Scientist: One lysine on a target helix has a tryptophan, a leucine and an aspartate of our nanobody gathered around it. The target is a GIY-YIG domain-containing protein from the Bacteroidota/Chlorobiota group.

Target: MDAHIYILCSKSLNKFYTGSTELEPTKRLELHLNKVYGNEKFTSIANDWELYYQHLCSNIRQAKLIENHIKKMKSRVYIQNLKKYPEIMTKLLLRYPGSSR

Starting nanobody: QVQLVESGGGLVQPGGSLRLSCAASGFTSSILWMTWVRQAPGKGPEWIADIFKGAAFYRDDSTKGRFTISRDNAKNTLYLQMTSLKPEDTALYYCTADTRVPGRPGALRSYRGPGTQVTVSS

Structure prediction before any mutation:
């Protein structure tokens, strides 16, 4: 099953949100905006979330490993560089192959 | 010839410190990404830290706070300062460097050094 790493941005909050999903990222964004997952406190505090970045992963395990890596950086500059430099995700996909090593 | 050459390894007692160096030479393209990796006998390779565009990134679990990566761009040399060394840090430590592949956006070409041995033992 294919999966995606995705990043949303909110101009009103000036914040990013990183997630992973087996859905299409635009469908996942729609669910956040409609508050279908009512317990998503961070994304529910704004109505202006937009898709900032997405990338296909080989499976949800790979997508979650990359999500955790990005969250540990706690860096807006790192997130902006993900979009600016595709080489970063190339490296992350190799580092986190999504199957056991 | 493109070369990465590590140095500074050796035998050290638990609690000790070492500073590893990785000298890069012969690169005609800018090095975009440099990494320290270690590999203990019978285990897979374990990345330790990266430098990309002057920013350092660390694996958070086993080495946080004890190791510091840095790069001297003028000398084209990567460093790993290690402190509070433990027997489980025993491994071959090597660096990697990544450059862009001309004509292939987003692709990387990776280079690796032979490594320097770090042994932490009484």
């Amino acid at each position: 099953m294919d999966a995606h790493i995705y990043i949303l941005c909110s101009k009103s909050l000036n914040k990013f949100y990183t997630g992973s999903t087996e859905l299409e990222p635009t469908k996942r964004l729609e669910l956040h905006l409609n508050k279908v997952y009512g317990n998503e406190k961070f994304t529910s505090i704004a109505n202006d979330w937009e898709l900032y970045y997405q990338h296909l992963c080989s499976n949800i395990r790979q997508a979650k490993l990359i999500e955790n890596h990005i969250k540990k950086m706690k860096s807006r500059v790192y997130i902006q560089n993900l979009k600016k430099y595709p080489e970063i995700m190339t490296k992350l996909l190799l580092r986190y192959p999504g199957s056991s090593r | 010839q493109v070369q990465l050459v590590e140095s500074g390894g050796g035998l050290v007692q638990p609690g000790g410190s070492l500073r590893l160096s990785c000298a890069a030479s012969g690169f005609t393209s800018s090095i975009l990404w440099m990494t320290w990796v270690r590999q203990a006998p019978g285990k897979g390779p374990e990345w330790i830290a990266d430098i990309f565009k002057g920013a350092a990134f660390y694996r958070d679990d086993s080495t946080k706070g004890r190791f510091t990566i840095s790069r001297d761009n003028a000398k084209n040399t990567l460093y790993l300062q290690m402190t509070s060394l433990k027997p489980e840090d025993t491994a071959l430590y090597y660096c990697t460097a990544d450059t862009r592949v001309p004509g292939r956006p987003g692709a990387l070409r990776s280079y690796r050094g032979p490594g320097t041995q770090v042994t932490v033992s009484s």

Colleague: Every structure and binding verdict here is predicted, not measured. Numbering runs sequentially along each chain, without an antibody scheme. That lysine is target K91, and mutations always belong to the binder.

Scientist: What is your best estimate of how D50→K/G106→Y affects binding?

Colleague: It weakens greatly, by this estimate, leaving no reliable pose. D50 in CDR2 forms a salt bridge with target R95, and G106 in CDR3 hydrogen-bonds through its backbone to target T90. Lysine probably repels the arginine, and tyrosine may crowd the helix.

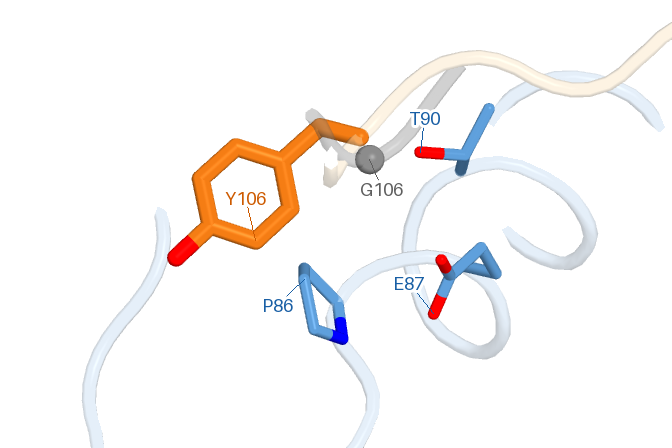
G106→Y overlaid on the earlier pose near target P86, E87 and T90, with old side chains gray, new ones orange and target residues blue. Each close-up shows one of several predicted models, with close polar atoms joined by dashes; a bond that most other predictions lack is treated as absent in the text.

Scientist: Does T96→W/G106→H lose affinity?

Colleague: Yes, predicted affinity falls sharply, with no dependable complex. T96 in CDR3 only grazes target K91. Tryptophan may not fit there, or histidine may disturb the glycine's close approach to target T90.

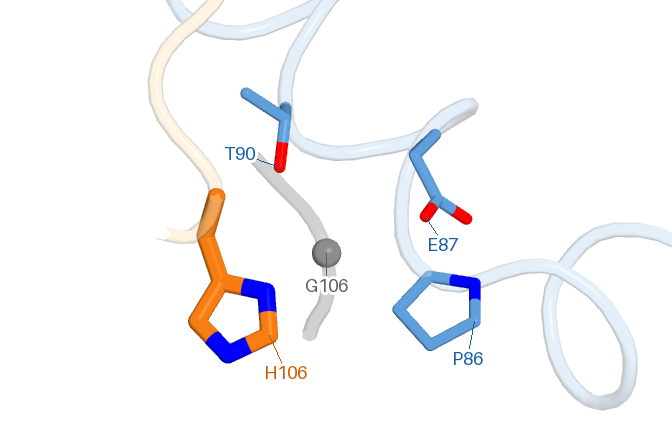
G106→H near target P86, E87 and T90.

Scientist: Would L32→Y/D98→E hurt how the binder sticks?

Colleague: Yes, it's predicted to hurt, and the pose becomes uncertain. L32 in CDR1 rests against target E87, while D98 in CDR3 pairs with target K91. Glutamate keeps the charge, so its extra length or the tyrosine's bulk may be responsible.

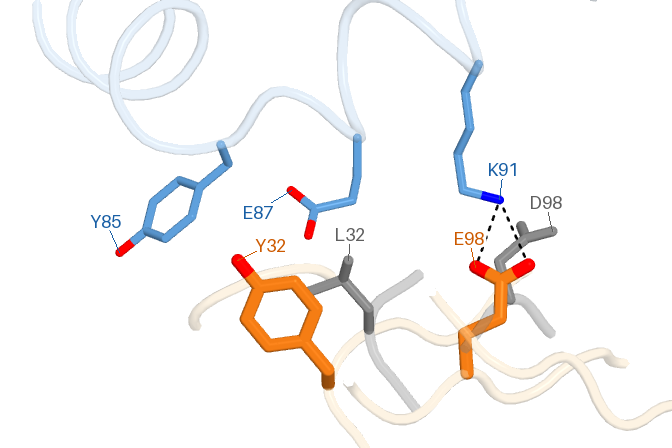
L32→Y/D98→E near target Y85, E87 and K91.

Scientist: Is it true that W33→F/L108→I leaves binding unaffected?

Colleague: No, predicted binding rises, and this becomes the working design. In CDR1, F33 keeps the tryptophan's contacts with target I88 and K91 and adds E87. In CDR3, I108 meets target E87, T90 and K91, as leucine does. The smaller ring may settle better, though either mutation could contribute.

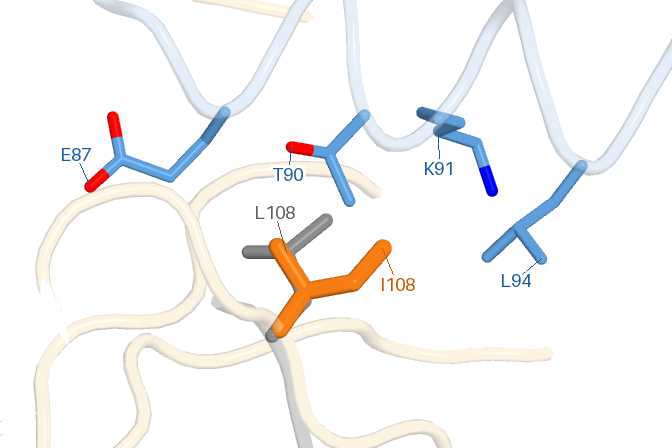
L108→I near target E87, T90, K91 and L94.

Scientist: Would G106→H/I108→Q outcompete the working design?

Colleague: No, it's expected to lose badly, with no settled pose. Histidine again replaces the flexible glycine beside target T90, while glutamine puts a polar amide where isoleucine lies along target E87, T90 and K91. Either could unseat CDR3.

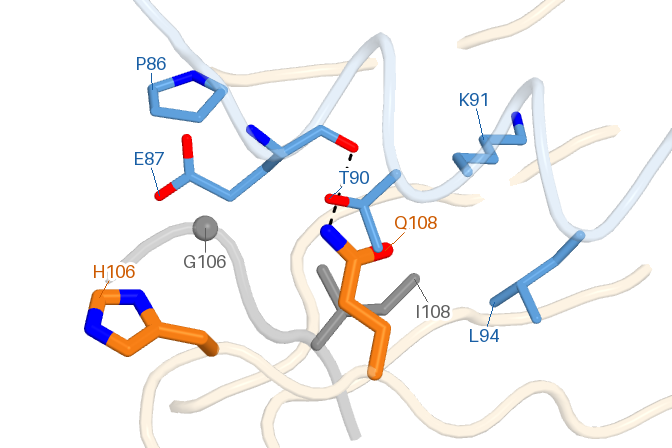
G106→H/I108→Q near target P86, E87, T90, K91 and L94.

Scientist: Does F52→Y/A107→N strengthen the binder's hold?

Colleague: No, modelled binding gets much weaker, and placement is unreliable. F52 in CDR2 nestles against target N81, Y85 and I88, and A107 in CDR3 brushes target E87. A hydroxyl may be awkward to bury there, or asparagine may alter the loop.

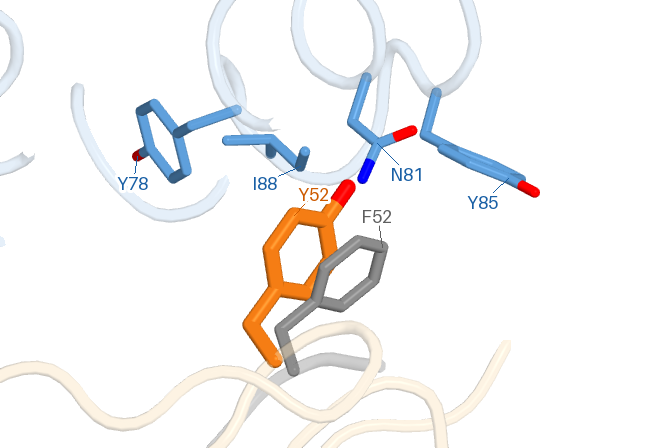
F52→Y overlaid on the earlier pose near target Y78, N81, Y85 and I88.

Scientist: Would you estimate that F33→D/F52→L strengthens, weakens or preserves binding?

Colleague: Weakens it severely, by this estimate, with no credible pose. Both rings cover target I88. Aspartate brings negative charge near target E87, and leucine offers no flat face to target Y85, so both plausibly cost something.

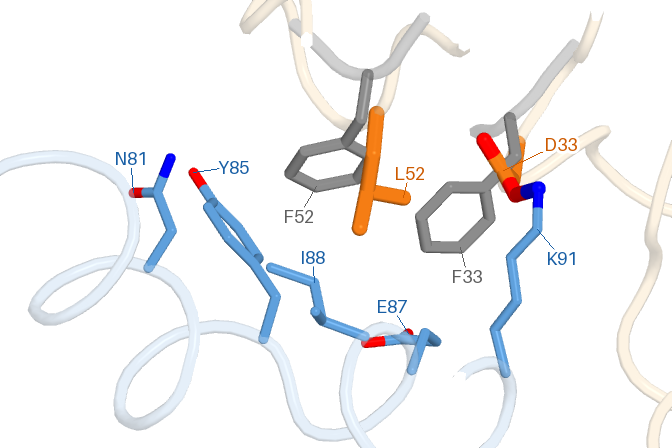
F33→D/F52→L near target N81, Y85, E87, I88 and K91.

Scientist: Does the F57→D/I108→Y design lose affinity?

Colleague: Yes, a large loss is predicted, and the pose is unresolved. F57 in CDR2 lies against target H69, K72 and M73, and a charged aspartate probably suits that methionine poorly. This pair can't tell us how tyrosine alone would fare beside target T90 and K91.

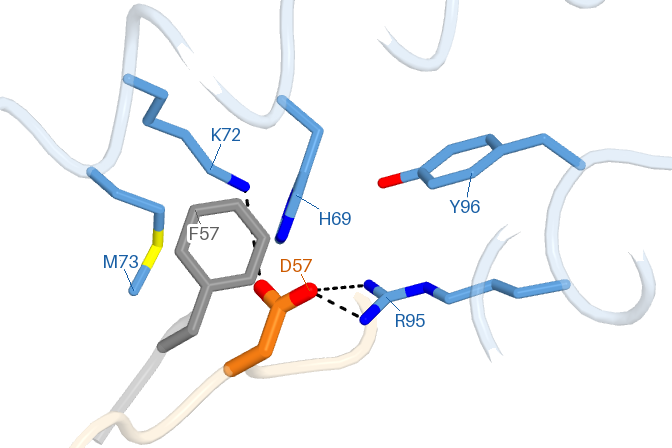
F57→D near target H69, K72, M73, R95 and Y96.

Scientist: Would A55→F/F57→W hurt binding?

Colleague: No, it's predicted to help, and both join the working design. A55 in CDR2 has no lasting contact, whereas F55 reaches target V77 and N81. W57 keeps target M73 and trades H69 and K72 for Y78 and I88. Together, the larger side chains probably bury more nonpolar surface.

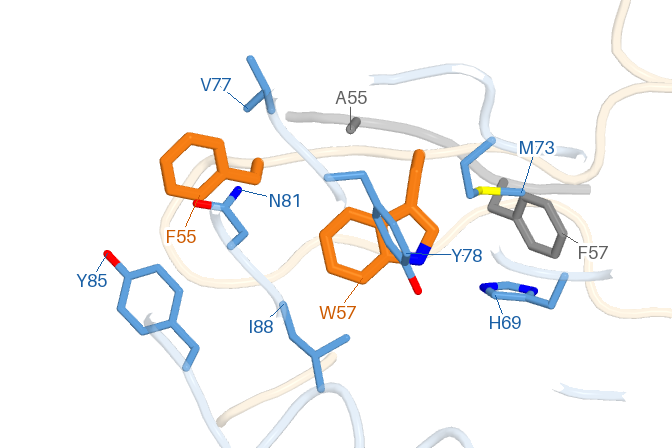
A55→F/F57→W near target H69, M73, V77, Y78, N81, Y85 and I88.

Scientist: Would binding be unaffected by D50→Y/G106→H?

Colleague: No, computed binding drops steeply, without a trustworthy pose. Tyrosine removes the charge that pairs with target R95. G106 now only skims target T90, but the loop may still need glycine's flexibility, so I can't separate the two.

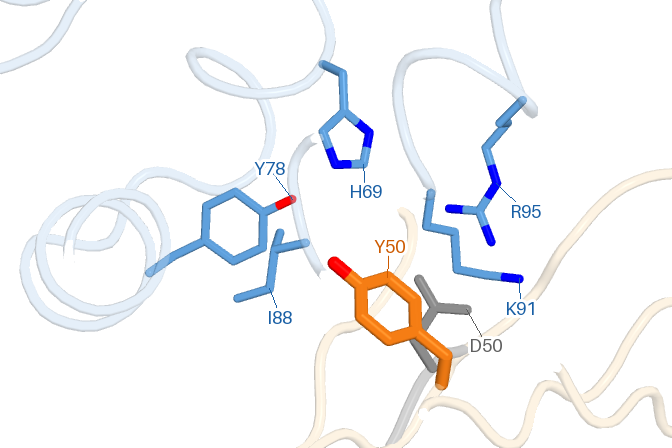
D50→Y overlaid on the earlier pose near target H69, Y78, I88, K91 and R95.

Scientist: Would Y58→F/I108→Y outcompete the working design?

Colleague: Yes, it's predicted to, and both carry forward. Position 58 in CDR2 grazes target M73 with either ring. Y108 keeps the isoleucine's contacts with target T90, K91 and L94 and adds a hydrogen bond to the backbone of target E87. That bond may explain the gain, though it isn't isolated. The result also points to F57→D in the earlier loss involving this tyrosine.

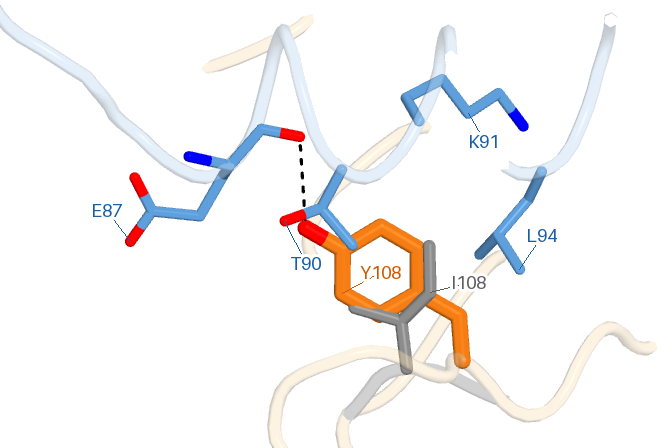
I108→Y near target E87, T90, K91 and L94.

Scientist: Does F58→E/Y108→L strengthen the hold?

Colleague: No, predicted binding gets far weaker. L108 keeps target T90 and K91 but loses L94 and the hydrogen bond, while E58 still just brushes target M73. Binder W47, D61 and D98 actually gain contacts with target M73, K72 and K91, respectively, so the contacts don't fully explain a drop this large.

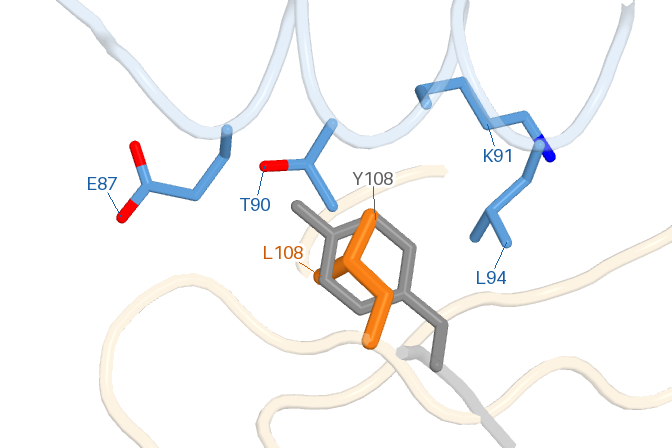
Y108→L near target E87, T90, K91 and L94.

Scientist: What is your estimate for F33→N/F52→K?

Colleague: Much weaker binding, by this estimate, and no convincing pose. Both phenylalanines press against target E87 and I88. Lysine might in principle pair with that glutamate, but these polar replacements probably give up too much nonpolar contact.

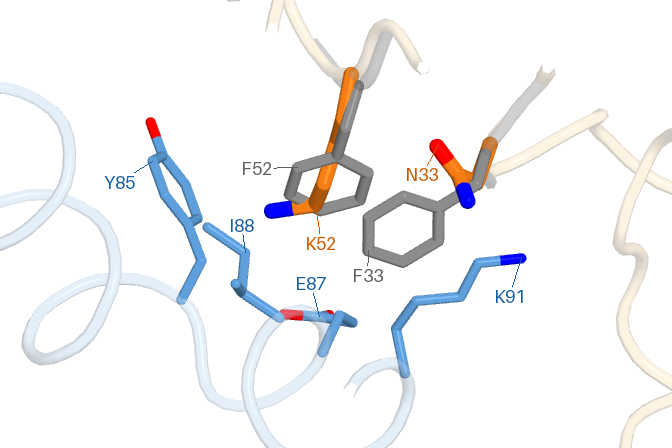
F33→N/F52→K overlaid on the earlier pose near target Y85, E87, I88 and K91.

Scientist: Does F52→Y/Y108→R lose affinity?

Colleague: Yes, affinity is predicted to fall. Y52 gains a hydrogen bond to target E87 but leaves I88. R108 merely brushes target E87, giving up the tyrosine's hydrogen bond and packing, and binder R100 stops resting against that glutamate. The new polar contact apparently can't repay those losses.

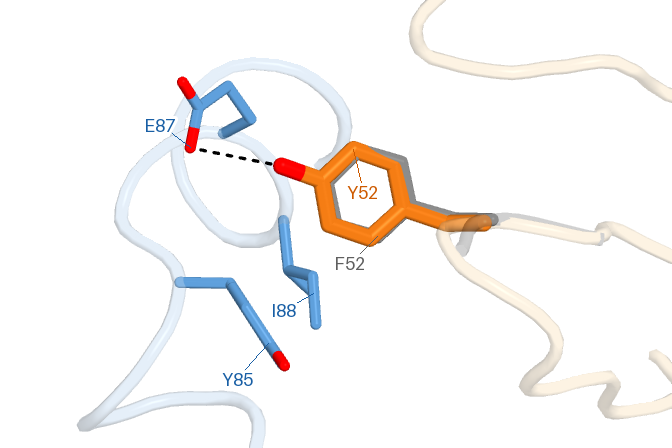
F52→Y near target Y85, E87 and I88.

Scientist: Would F33→W/Y108→L hurt how it sticks?

Colleague: Yes, it's predicted to hurt. W33 keeps target I88 and K91 but loses E87, and L108 holds only target T90. Binder W57 also loses target I88, suggesting that the bulkier ring at 33 may shift its neighbors.

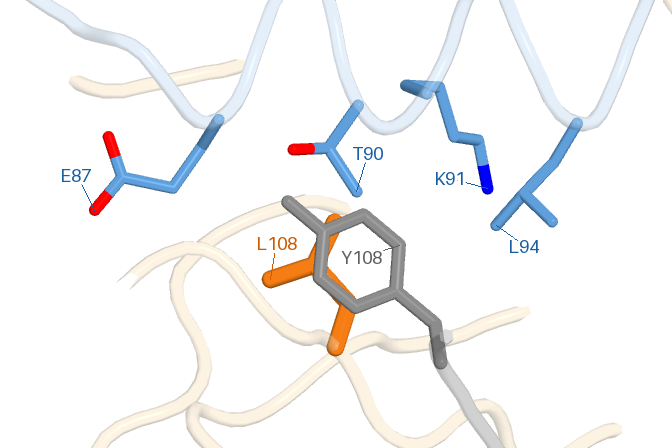
Y108→L near target E87, T90, K91 and L94.

Scientist: Is it true that F58→Y/R109→T leaves binding unaffected?

Colleague: Yes, essentially unaffected in the prediction, so the working design stays. Either ring at 58 skims target M73, and neither residue at 109 in CDR3 makes a persistent contact. This supports Y108 as the likelier source of the gain with Y58→F/I108→Y.

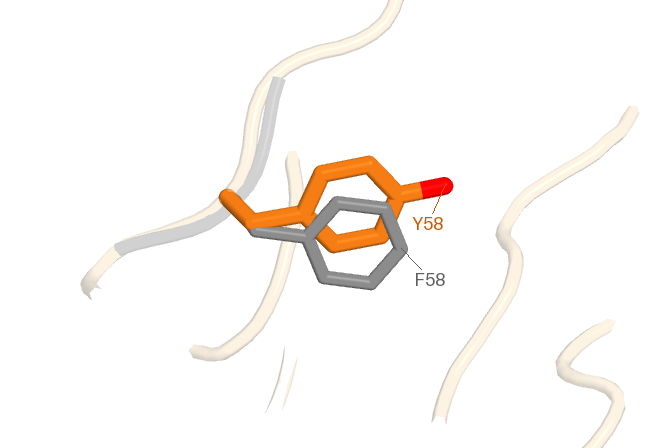
F58→Y, with no target residue close enough to draw.

Scientist: Would F52→Y/W57→M outcompete the working design?

Colleague: No, it's expected to lose by a wide margin, with its placement uncertain. W57 spans target M73, Y78 and I88, which a slim methionine probably can't cover. The hydroxyl at 52 may also disturb the fit against target I88.

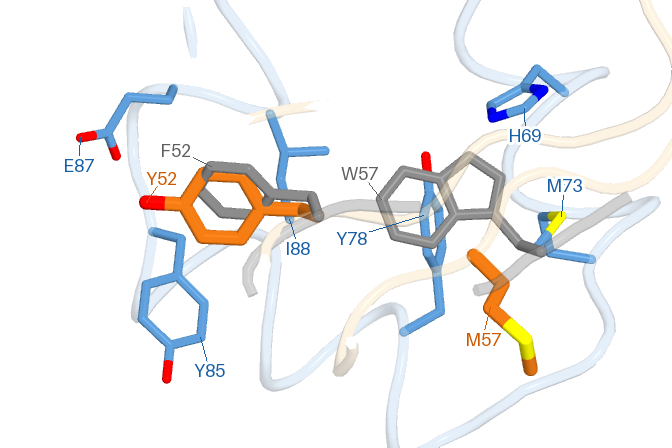
F52→Y/W57→M near target H69, M73, Y78, Y85, E87 and I88.

Scientist: Does F55→Y/Y108→L strengthen the hold?

Colleague: No, predicted binding stays roughly level, and neither is kept. Y55 touches target V77 and N81, where F55 touches N81 and Y85. L108 keeps target T90 and K91 without L94 or the hydrogen bond. Either Y55 compensates, or leucine costs little and its partner mutations account for much of the earlier losses.

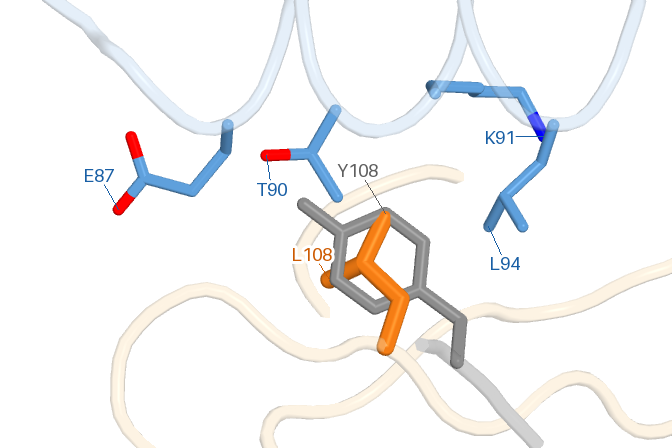
Y108→L near target E87, T90, K91 and L94.

Scientist: Which design comes out best overall?

Colleague: The one carrying W33→F/A55→F/F57→W/Y58→F/L108→Y. Its predicted binding is far better than the start's, and its interface is modelled with confidence.

Final nanobody: QVQLVESGGGLVQPGGSLRLSCAASGFTSSILFMTWVRQAPGKGPEWIADIFKGFAWFRDDSTKGRFTISRDNAKNTLYLQMTSLKPEDTALYYCTADTRVPGRPGAYRSYRGPGTQVTVSS

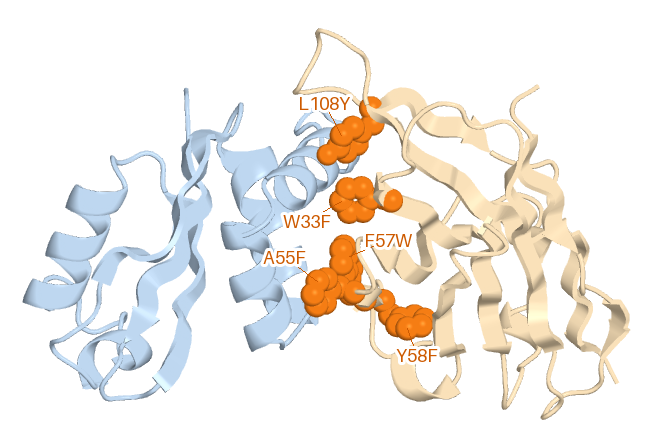
The final complex, with the target pale blue, the binder pale orange and side chains that differ from the start as orange spheres.

Scientist: So what does this target want from a binder?

Colleague: The predictions favor aromatic cover around target I88, from phenylalanines at binder positions 33 and 52 and a tryptophan at 57 that also reaches target M73 and Y78. A ring at 55 extends that cover to target N81. At 108 they favor a largely nonpolar side chain along target T90 and K91, with tyrosine adding a bond to the backbone of target E87.

Around these, the favored design keeps binder D50, D98 and R100 paired with target R95, K91 and E87, respectively, and framework W47 against target H69 and R95. Position 58 accepts phenylalanine or tyrosine.

The predictions disfavor replacing D50, F52 or G106, putting small polar residues at 33, acids at 57 or 58, methionine at 57, or glutamine or arginine at 108. Each warning rests on paired mutations, so the blame on any single residue remains an inference.